# Designing a minibinder for a Companilactobacillus prolyl-tRNA synthetase associated domain-containing protein

Target sequence: MNDYSQIKTELDRLNIQFQLIEHPAVFTAEEADKYVANIPCMRTKSLFLTDKKKTSYYLVFVRDDQRLDMKKFAQIVDKKHLKFASDQSLLEKLRIKSGSVSIFSLLNNETKDVQVYFEKSVVSGLPLTFHPNDNTKTMLLKPEDLFKFLKSIGFSYQIVEL

Starting binder sequence: QVTAEEVAKALKKFGPAAPVLRNALEVLAKALKDGKDPKKLKKEVRDAYKQALGEQKNRSGPGVLTPEQKKELKKLVEEYLKQ

This is the structural model for those sequences.
């Protein structure tokens, strides 16, 4: 469900604009950064977290150059501890394998129980970067378009300072 | 037995590394320098290591750690945790 063709079809159906950058295959985030170095954008990463008891799941967007403060985020969501979701949880909740976590994975969350958070600094007005499970493509979407996408597929979100 | 010199060498070797790798190495370096309260320091190192692996696994796009970086980080962390 999360290859570029499927994502483009959904974005087009929802009348959501995006920019596509095509480049040679990249195998590290550092390599990918080179192809957007001269484009105004907010380089972001998508992190999928859960609590110890696996009662809640969080999709969190932060700057690629930022380490997520796990303790602070746990306090914000009123949990003692958070951890990265297991391979089983990725498959069960998002129907994806490791390395494919993105905002578009929410298309596969049928129960709509994943909670969505943006760190304040990624909501700066610049387009955010996403990889559509294809190491030759980088997608750019503005925050307002991401919010439109979320609303259109039945998710809310929160903006938090981390 | 891991040393502060080995960790400093790794930091220099992987200079333009992903933030999560840099943080894990810096937490380890601080733990080696501090030495107080070994249980607390080992927990901090373990948590930083888990985050580096988690961000590698539970993210979109290309990994942030090369196989070499993962192997070096694993070696340094596991050696410290055995001390």
């Amino acid at each position: 469900m999360n290859d570029y063709s499927q994502i483009k079809t959904e974005l087009d159906r929802l009348n959501i604009q995006f920019q596509l950058i095509e480049h040679p295959a990249v195998f590290t985030a550092e390599e990918a950064d080179k192809y957007v170095a001269n484009i105004p954008c907010m380089r972001t990463k998508s992190l999928f977290l859960t609590d110890k008891k696996k009662t809640s799941y969080y999709l969190v967007f932060v700057r690629d150059d930022q380490r997520l403060d796990m303790k602070k985020f746990a306090q914000i969501v009123d949990k003692k501890h958070l951890k990265f979701a297991s391979d089983q949880s990725l498959l069960e909740k998002l129907r994806i394998k490791s390395g494919s976590v993105s905002i578009f994975s929410l298309l596969n969350n049928e129960t709509k129980d994943v909670q969505v958070y943006f760190e304040k600094s990624v909501v700066s007005g610049l387009p955010l970067t996403f990889h559509p499970n294809d190491n030759t493509k980088t997608m750019l979407l503005k925050p307002e378009d991401l919010f439109k996408f979320l609303k259109s597929i039945g998710f809310s979100y929160q903006i938090v300072e981390l | 037995q891991v040393t502060a010199e080995e960790v400093a060498k790794a930091l220099k070797k992987f200079g333009p590394a992903a933030p999560v790798l840099r943080n894990a190495l810096e937490v380890l370096a601080k733990a080696l320098k501090d030495g107080k309260d070994p249980k607390k320091l080992k927990k901090e190192v373990r948590d930083a290591y888990k985050q580096a692996l988690g961000e590698q696994k539970n993210r979109s796009g290309p990994g942030v750690l090369t196989p070499e970086q993962k192997k070096e980080l694993k070696k340094l962390v596991e050696e410290y945790l055995k001390q």

All structures and binding changes here are computed predictions, not measurements.

## Variant 1

Problem: How does the starting binder respond to A17->Q in helix 1, with G54->M and N58->Q in helix 3?

Solution: The swaps are predicted to stabilize the complex. Q17 gains contact with target T28, and M54 rests against target F84, which glycine only grazed. N58 touched F84 and hydrogen-bonded to the target's A85 backbone; the longer Q58 bonds to the backbones of target F48 and V101 and nestles against both residues. Better filling of this site may explain the gain, though no swap is isolated. This variant becomes the parent sequence.

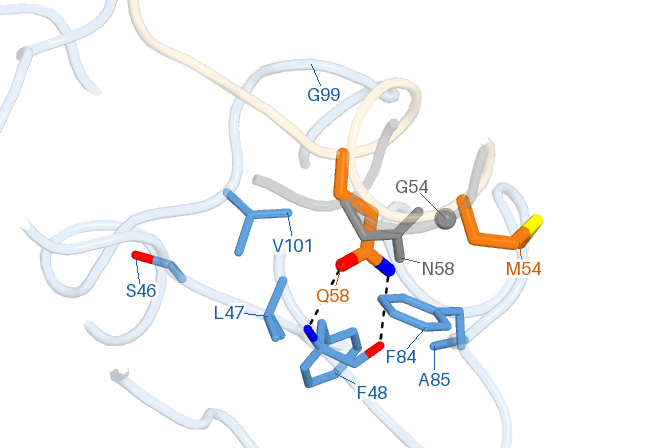
N58->Q and G54->M near target F48, F84 and V101, with old side chains gray, new ones orange and target residues blue. Here and below, any dashes link polar atoms that lie close in one sampled model; the text counts only contacts that most of the models share.

## Variant 2

Problem: What follows from P16->Y in helix 1, plus P62->M and G63->I in the loop after helix 3?

Solution: A large destabilization is predicted, so the parent sequence stays. Y16 keeps proline's contact with target E30. P62 lay against target V26, F27, T28, A32 and H131, but M62 retains only H131. I63 touches target A29 but loses glycine's backbone hydrogen bond to F27. The loop's fit may depend on rigid proline beside flexible glycine.

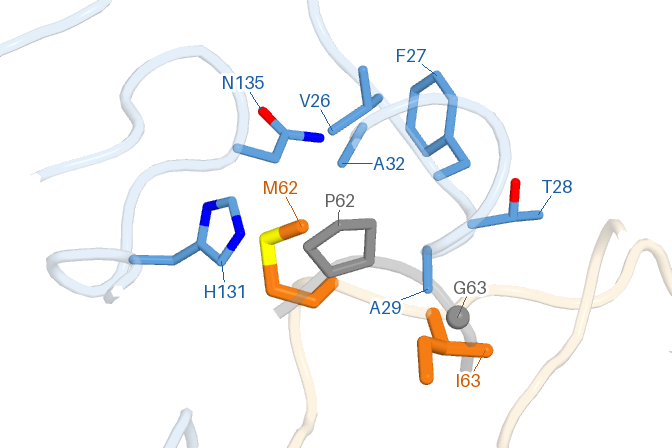
P62->M and G63->I beside target V26, F27, T28, A29 and H131.

## Variant 3

Problem: Do A48->L and Q58->R in helix 3, with R59->Q in the loop, help or hurt?

Solution: They are predicted to destabilize the complex severely and are dropped. No reliable binding arrangement emerges, so only the old contacts offer clues. Arginine may be too large for Q58's site, and glutamine cannot reproduce R59's salt bridge to target D64.

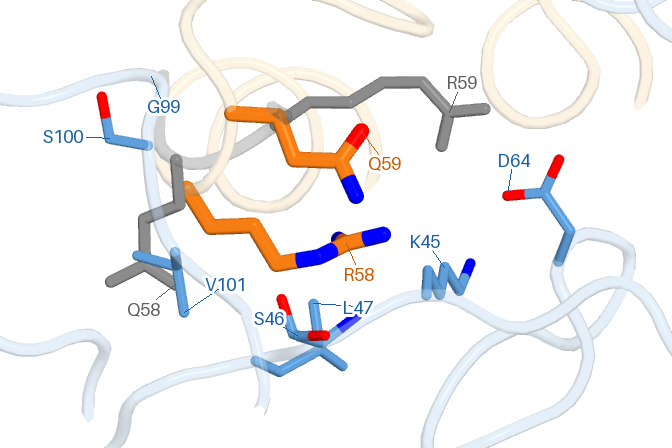
Q58->R and R59->Q, laid onto the parent's pose, near target K45, D64 and V101.

## Variant 4

Problem: Consider P19->E in helix 2, K57->R in helix 3 and R59->N in the loop. What changes?

Solution: This variant is predicted to destabilize the complex and is set aside. The binder shifts, and E19 loses proline's contact with target A29. R57 keeps lysine's salt bridge to target D87 but leaves S98. N59 escapes the like charge of target R43, yet trades the D64 salt bridge for a hydrogen bond to the target's S46 backbone, perhaps a poor exchange.

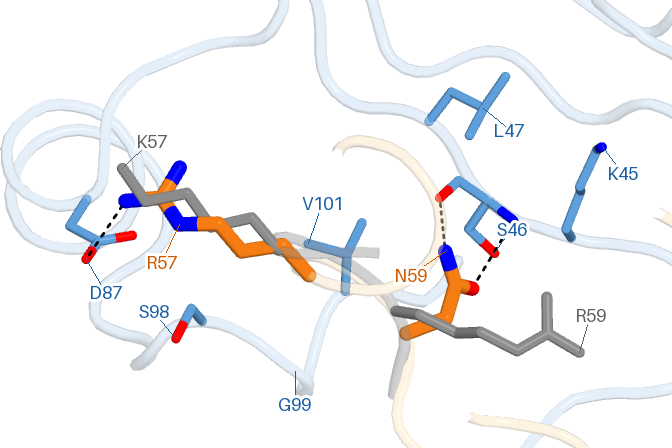
R59->N and K57->R with target S46, D87, S98 and G99.

## Variant 5

Problem: How does the binder fare with Q58->L and the loop swaps S60->H and P62->W?

Solution: The predicted complex is greatly destabilized, and the parent sequence stands. The binder's placement is uncertain. Leucine lacks Q58's hydrogen-bonding amide. Bulky rings may also crowd the loop, where small S60 touched target S100 and bonded to the V101 backbone.

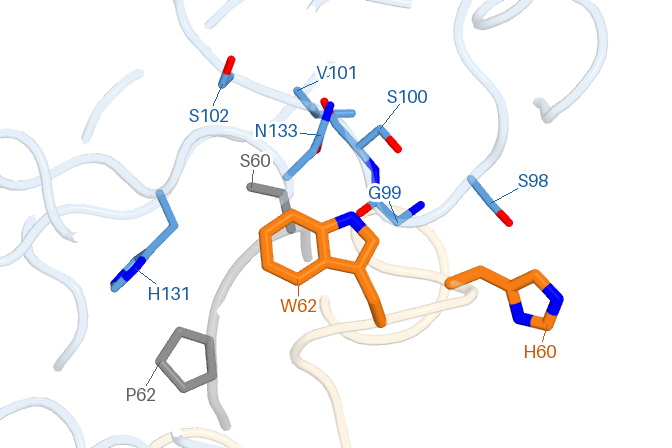
P62->W and S60->H, laid onto the parent's pose, near target S100, V101 and H131.

## Variant 6

Problem: What do Q51->E, M54->K and Q58->H, all in helix 3, do together?

Solution: Strong destabilization is predicted, and none is kept. The binder finds no dependable position. Q51 and M54 both leaned on target F84, so the swaps may put charges against a nonpolar ring. Glutamate also cannot donate a hydrogen bond, which may matter where Q51 met the target's L68 backbone.

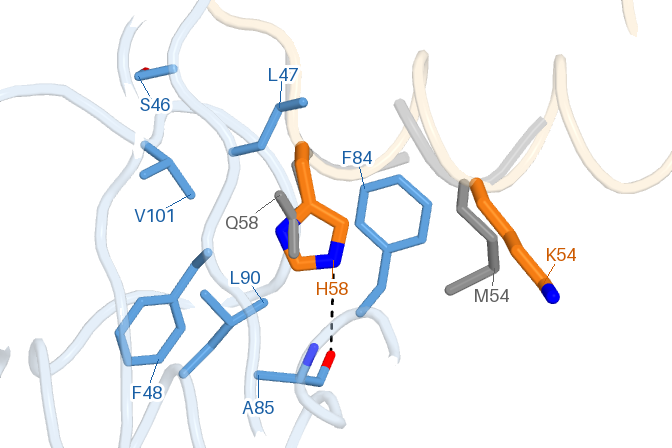
Q58->H and M54->K around target F48, F84 and V101.

## Variant 7

Problem: What happens with P16->Y in helix 1, and E44->Y and Q58->N in helix 3?

Solution: The swaps are predicted to destabilize the complex sharply and are discarded. No trustworthy arrangement is found. The shorter N58 may miss the target's F48 backbone, but the starting binder accommodated asparagine. The tyrosines, replacing P16 beside target E30 and E44 at the fringe of target R67, could share the blame.

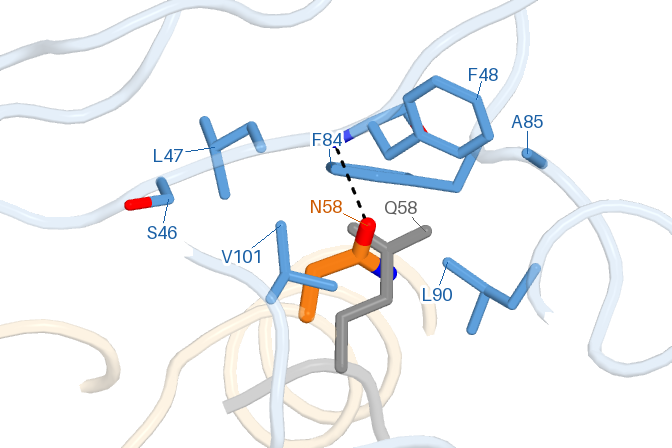
Q58->N among target F48, F84, A85 and V101.

## Variant 8

Problem: What is the effect of R22->K in helix 2, L41->D in helix 3 and K82->S in helix 4?

Solution: Together they are predicted to stabilize the complex greatly, giving a new parent sequence. None of these positions holds a lasting target contact before or after. Elsewhere, binder V27 now meets target R67, and binder E55 settles against target K45. The effect may be indirect, through how the helices sit; the contacts do not reveal which swap matters.

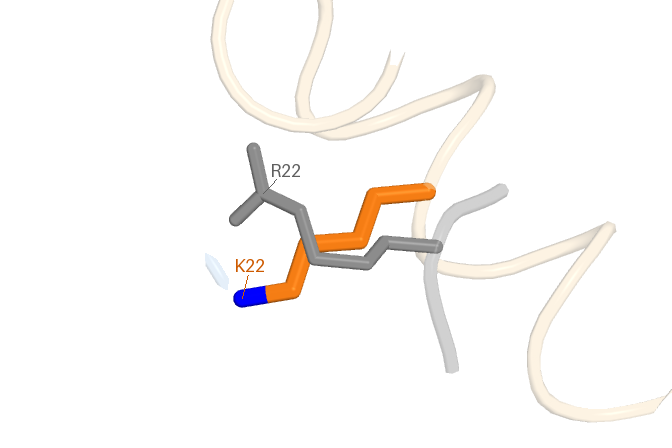
R22->K, with no target residue close enough to be drawn.

## Variant 9

Problem: How do A48->I and E55->Q in helix 3, with S60->N in the loop, compare with the parent sequence?

Solution: They are predicted to destabilize the complex markedly and are not retained. I48 contacts target R67 more fully, but Q55 reduces the salt bridge with target K45 to a hydrogen bond. N60 leaves target S100 and V101 for T28, A29 and E30. The binder shifts, and its P16 and Q17 lose contacts, so the new interactions apparently fail to compensate.

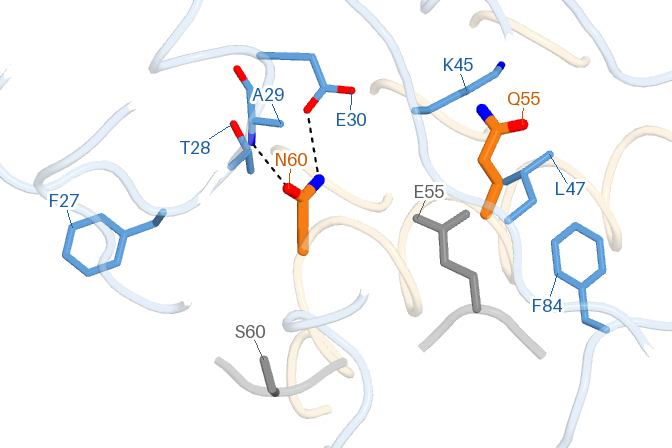
S60->N and E55->Q, with the old binder laid onto the new pose, near target T28, A29, E30 and K45.

## Variant 10

Problem: What results from combining P16->R, Q58->L and P62->L?

Solution: The prediction is a heavily destabilized complex, leaving the parent sequence in place. The binder has no well-defined position. Leucine cannot make Q58's side-chain hydrogen bonds to the target's F48 and A85 backbones, and removing the prolines may loosen the fit at target E30 and around F27.

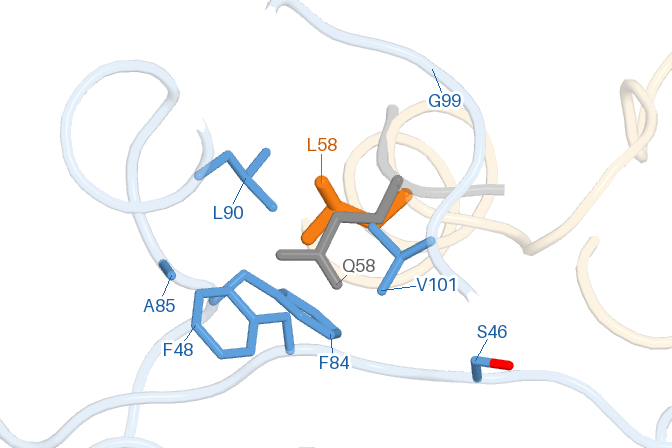
Q58->L near target F48, A85 and V101.

## Variant 11

Problem: What if N23->E and L28->V in helix 2 accompany Q58->S?

Solution: This combination is predicted to destabilize the complex substantially and is rejected. E23 touches target R67 as asparagine did, while binder position 28 stays off the interface. S58 still bonds to the target's F48 backbone and touches L47, but loses A85 and V101. Serine is probably too short to span the site.

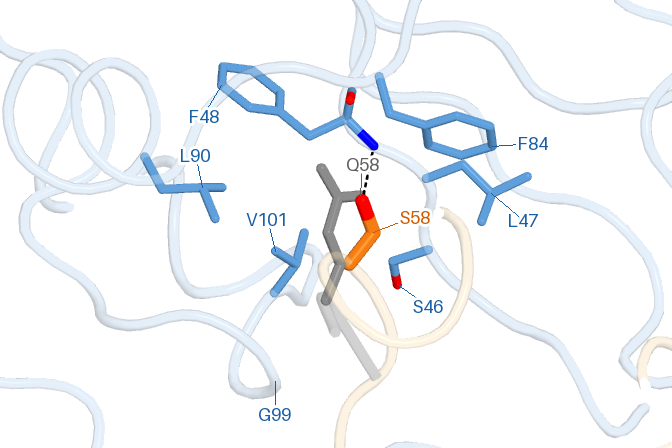
Q58->S beside target L47, F48 and V101.

## Variant 12

Problem: And if N23->E and Q58->S come with Q51->E instead?

Solution: Again the complex is predicted to be greatly destabilized, and the parent sequence remains. E51 gains a salt bridge to target R67 but gives up glutamine's hold on target L68 and F84. E23 only brushes R67, and S58 again misses A85 and V101. The new charge pair seems insufficient to offset these losses.

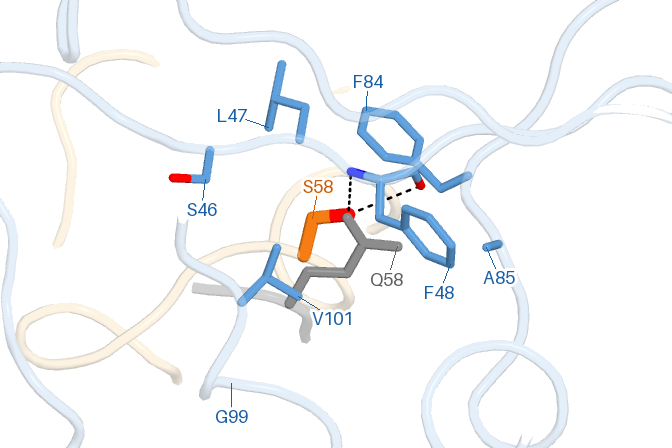
Q58->S with target L47, F48, F84 and A85.

## Variant 13

Problem: Where do E55->D in helix 3 and the loop swaps P62->L and G63->W lead?

Solution: They lead to a large predicted destabilization and are abandoned. No convincing arrangement appears. Aspartate keeps E55's charge but may not reach target K45, L47 and F84. The larger loop residues may disrupt the close backbone approach to target F27.

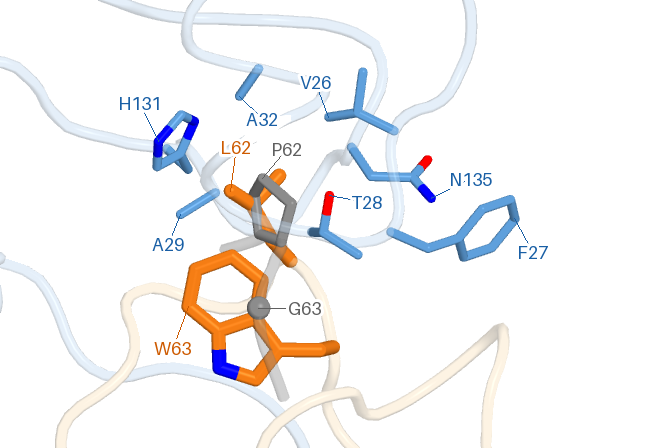
P62->L and G63->W near target V26, F27, T28 and H131.

## Variant 14

Problem: How does helix 3 take E55->L, K57->T and Q58->M?

Solution: The complex is predicted to be severely destabilized, so the swaps go no further. The binder's location is unresolved. L55 cannot form a salt bridge with target K45, and M58 has roughly glutamine's length without its amide. K57 bonded to target G99 through its backbone, so threonine's role is unclear.

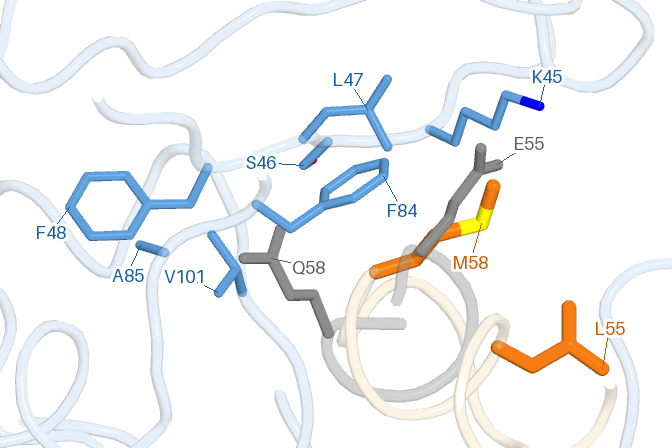
Q58->M and E55->L around target K45, L47, F48 and F84.

## Variant 15

Problem: What comes of P16->A, Q58->L and P62->A?

Solution: These swaps are predicted to destabilize the complex strongly and are not adopted. A16 only skims target A29 and E30, and A62 keeps just T28 from proline's patch. L58 finds nonpolar neighbors in target L47, L90 and V101 but loses the hydrogen bonds to F48 and A85. Nonpolar contact alone seems a poor substitute.

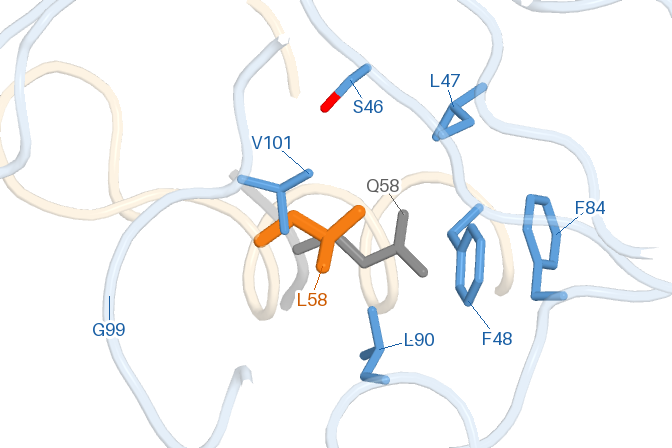
Q58->L among target L47, F48, L90 and V101.

## What this target wants from a binder

The best design is variant 8, carrying A17->Q, R22->K, L41->D, G54->M, N58->Q and K82->S. It is predicted to stabilize the complex greatly relative to the start, with a confidently modelled interface.

Final sequence: QVTAEEVAKALKKFGPQAPVLKNALEVLAKALKDGKDPKKDKKEVRDAYKQALMEQKQRSGPGVLTPEQKKELKKLVEEYLSQ

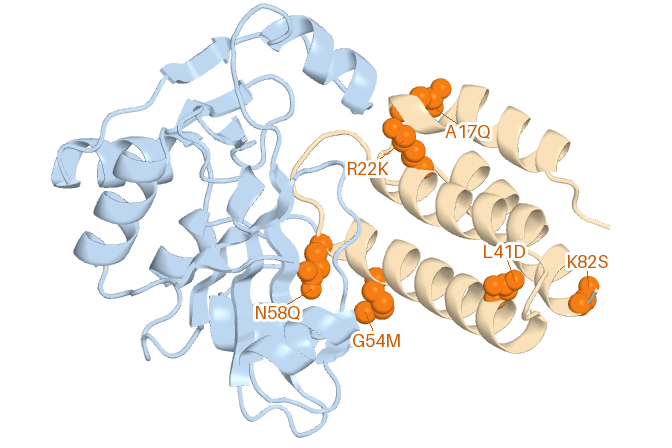
The final complex, with the target pale blue, the binder pale orange and side chains that differ from the start as orange spheres.

Swaps always come in groups here, so individual preferences are inferences. In helix 3, the predictions favor glutamine at binder position 58, long and polar enough to bond to the target's F48 and A85 backbones while lying against V101. They also favor uncharged Q51 and M54 against target F84, and a long acidic E55 paired with target K45.

In the loop, they favor positive R59 for target D64, small S60 by S100 and V101, and P62 and G63 fitted around F27. Binder P16, Q17 and P19 cover target T28 to E30, while N23 and V27 meet R67.

The predictions disfavor replacing Q58, losing the salt bridges to K45 or D64, adding charge beside F84, and crowding the loop with bulky side chains.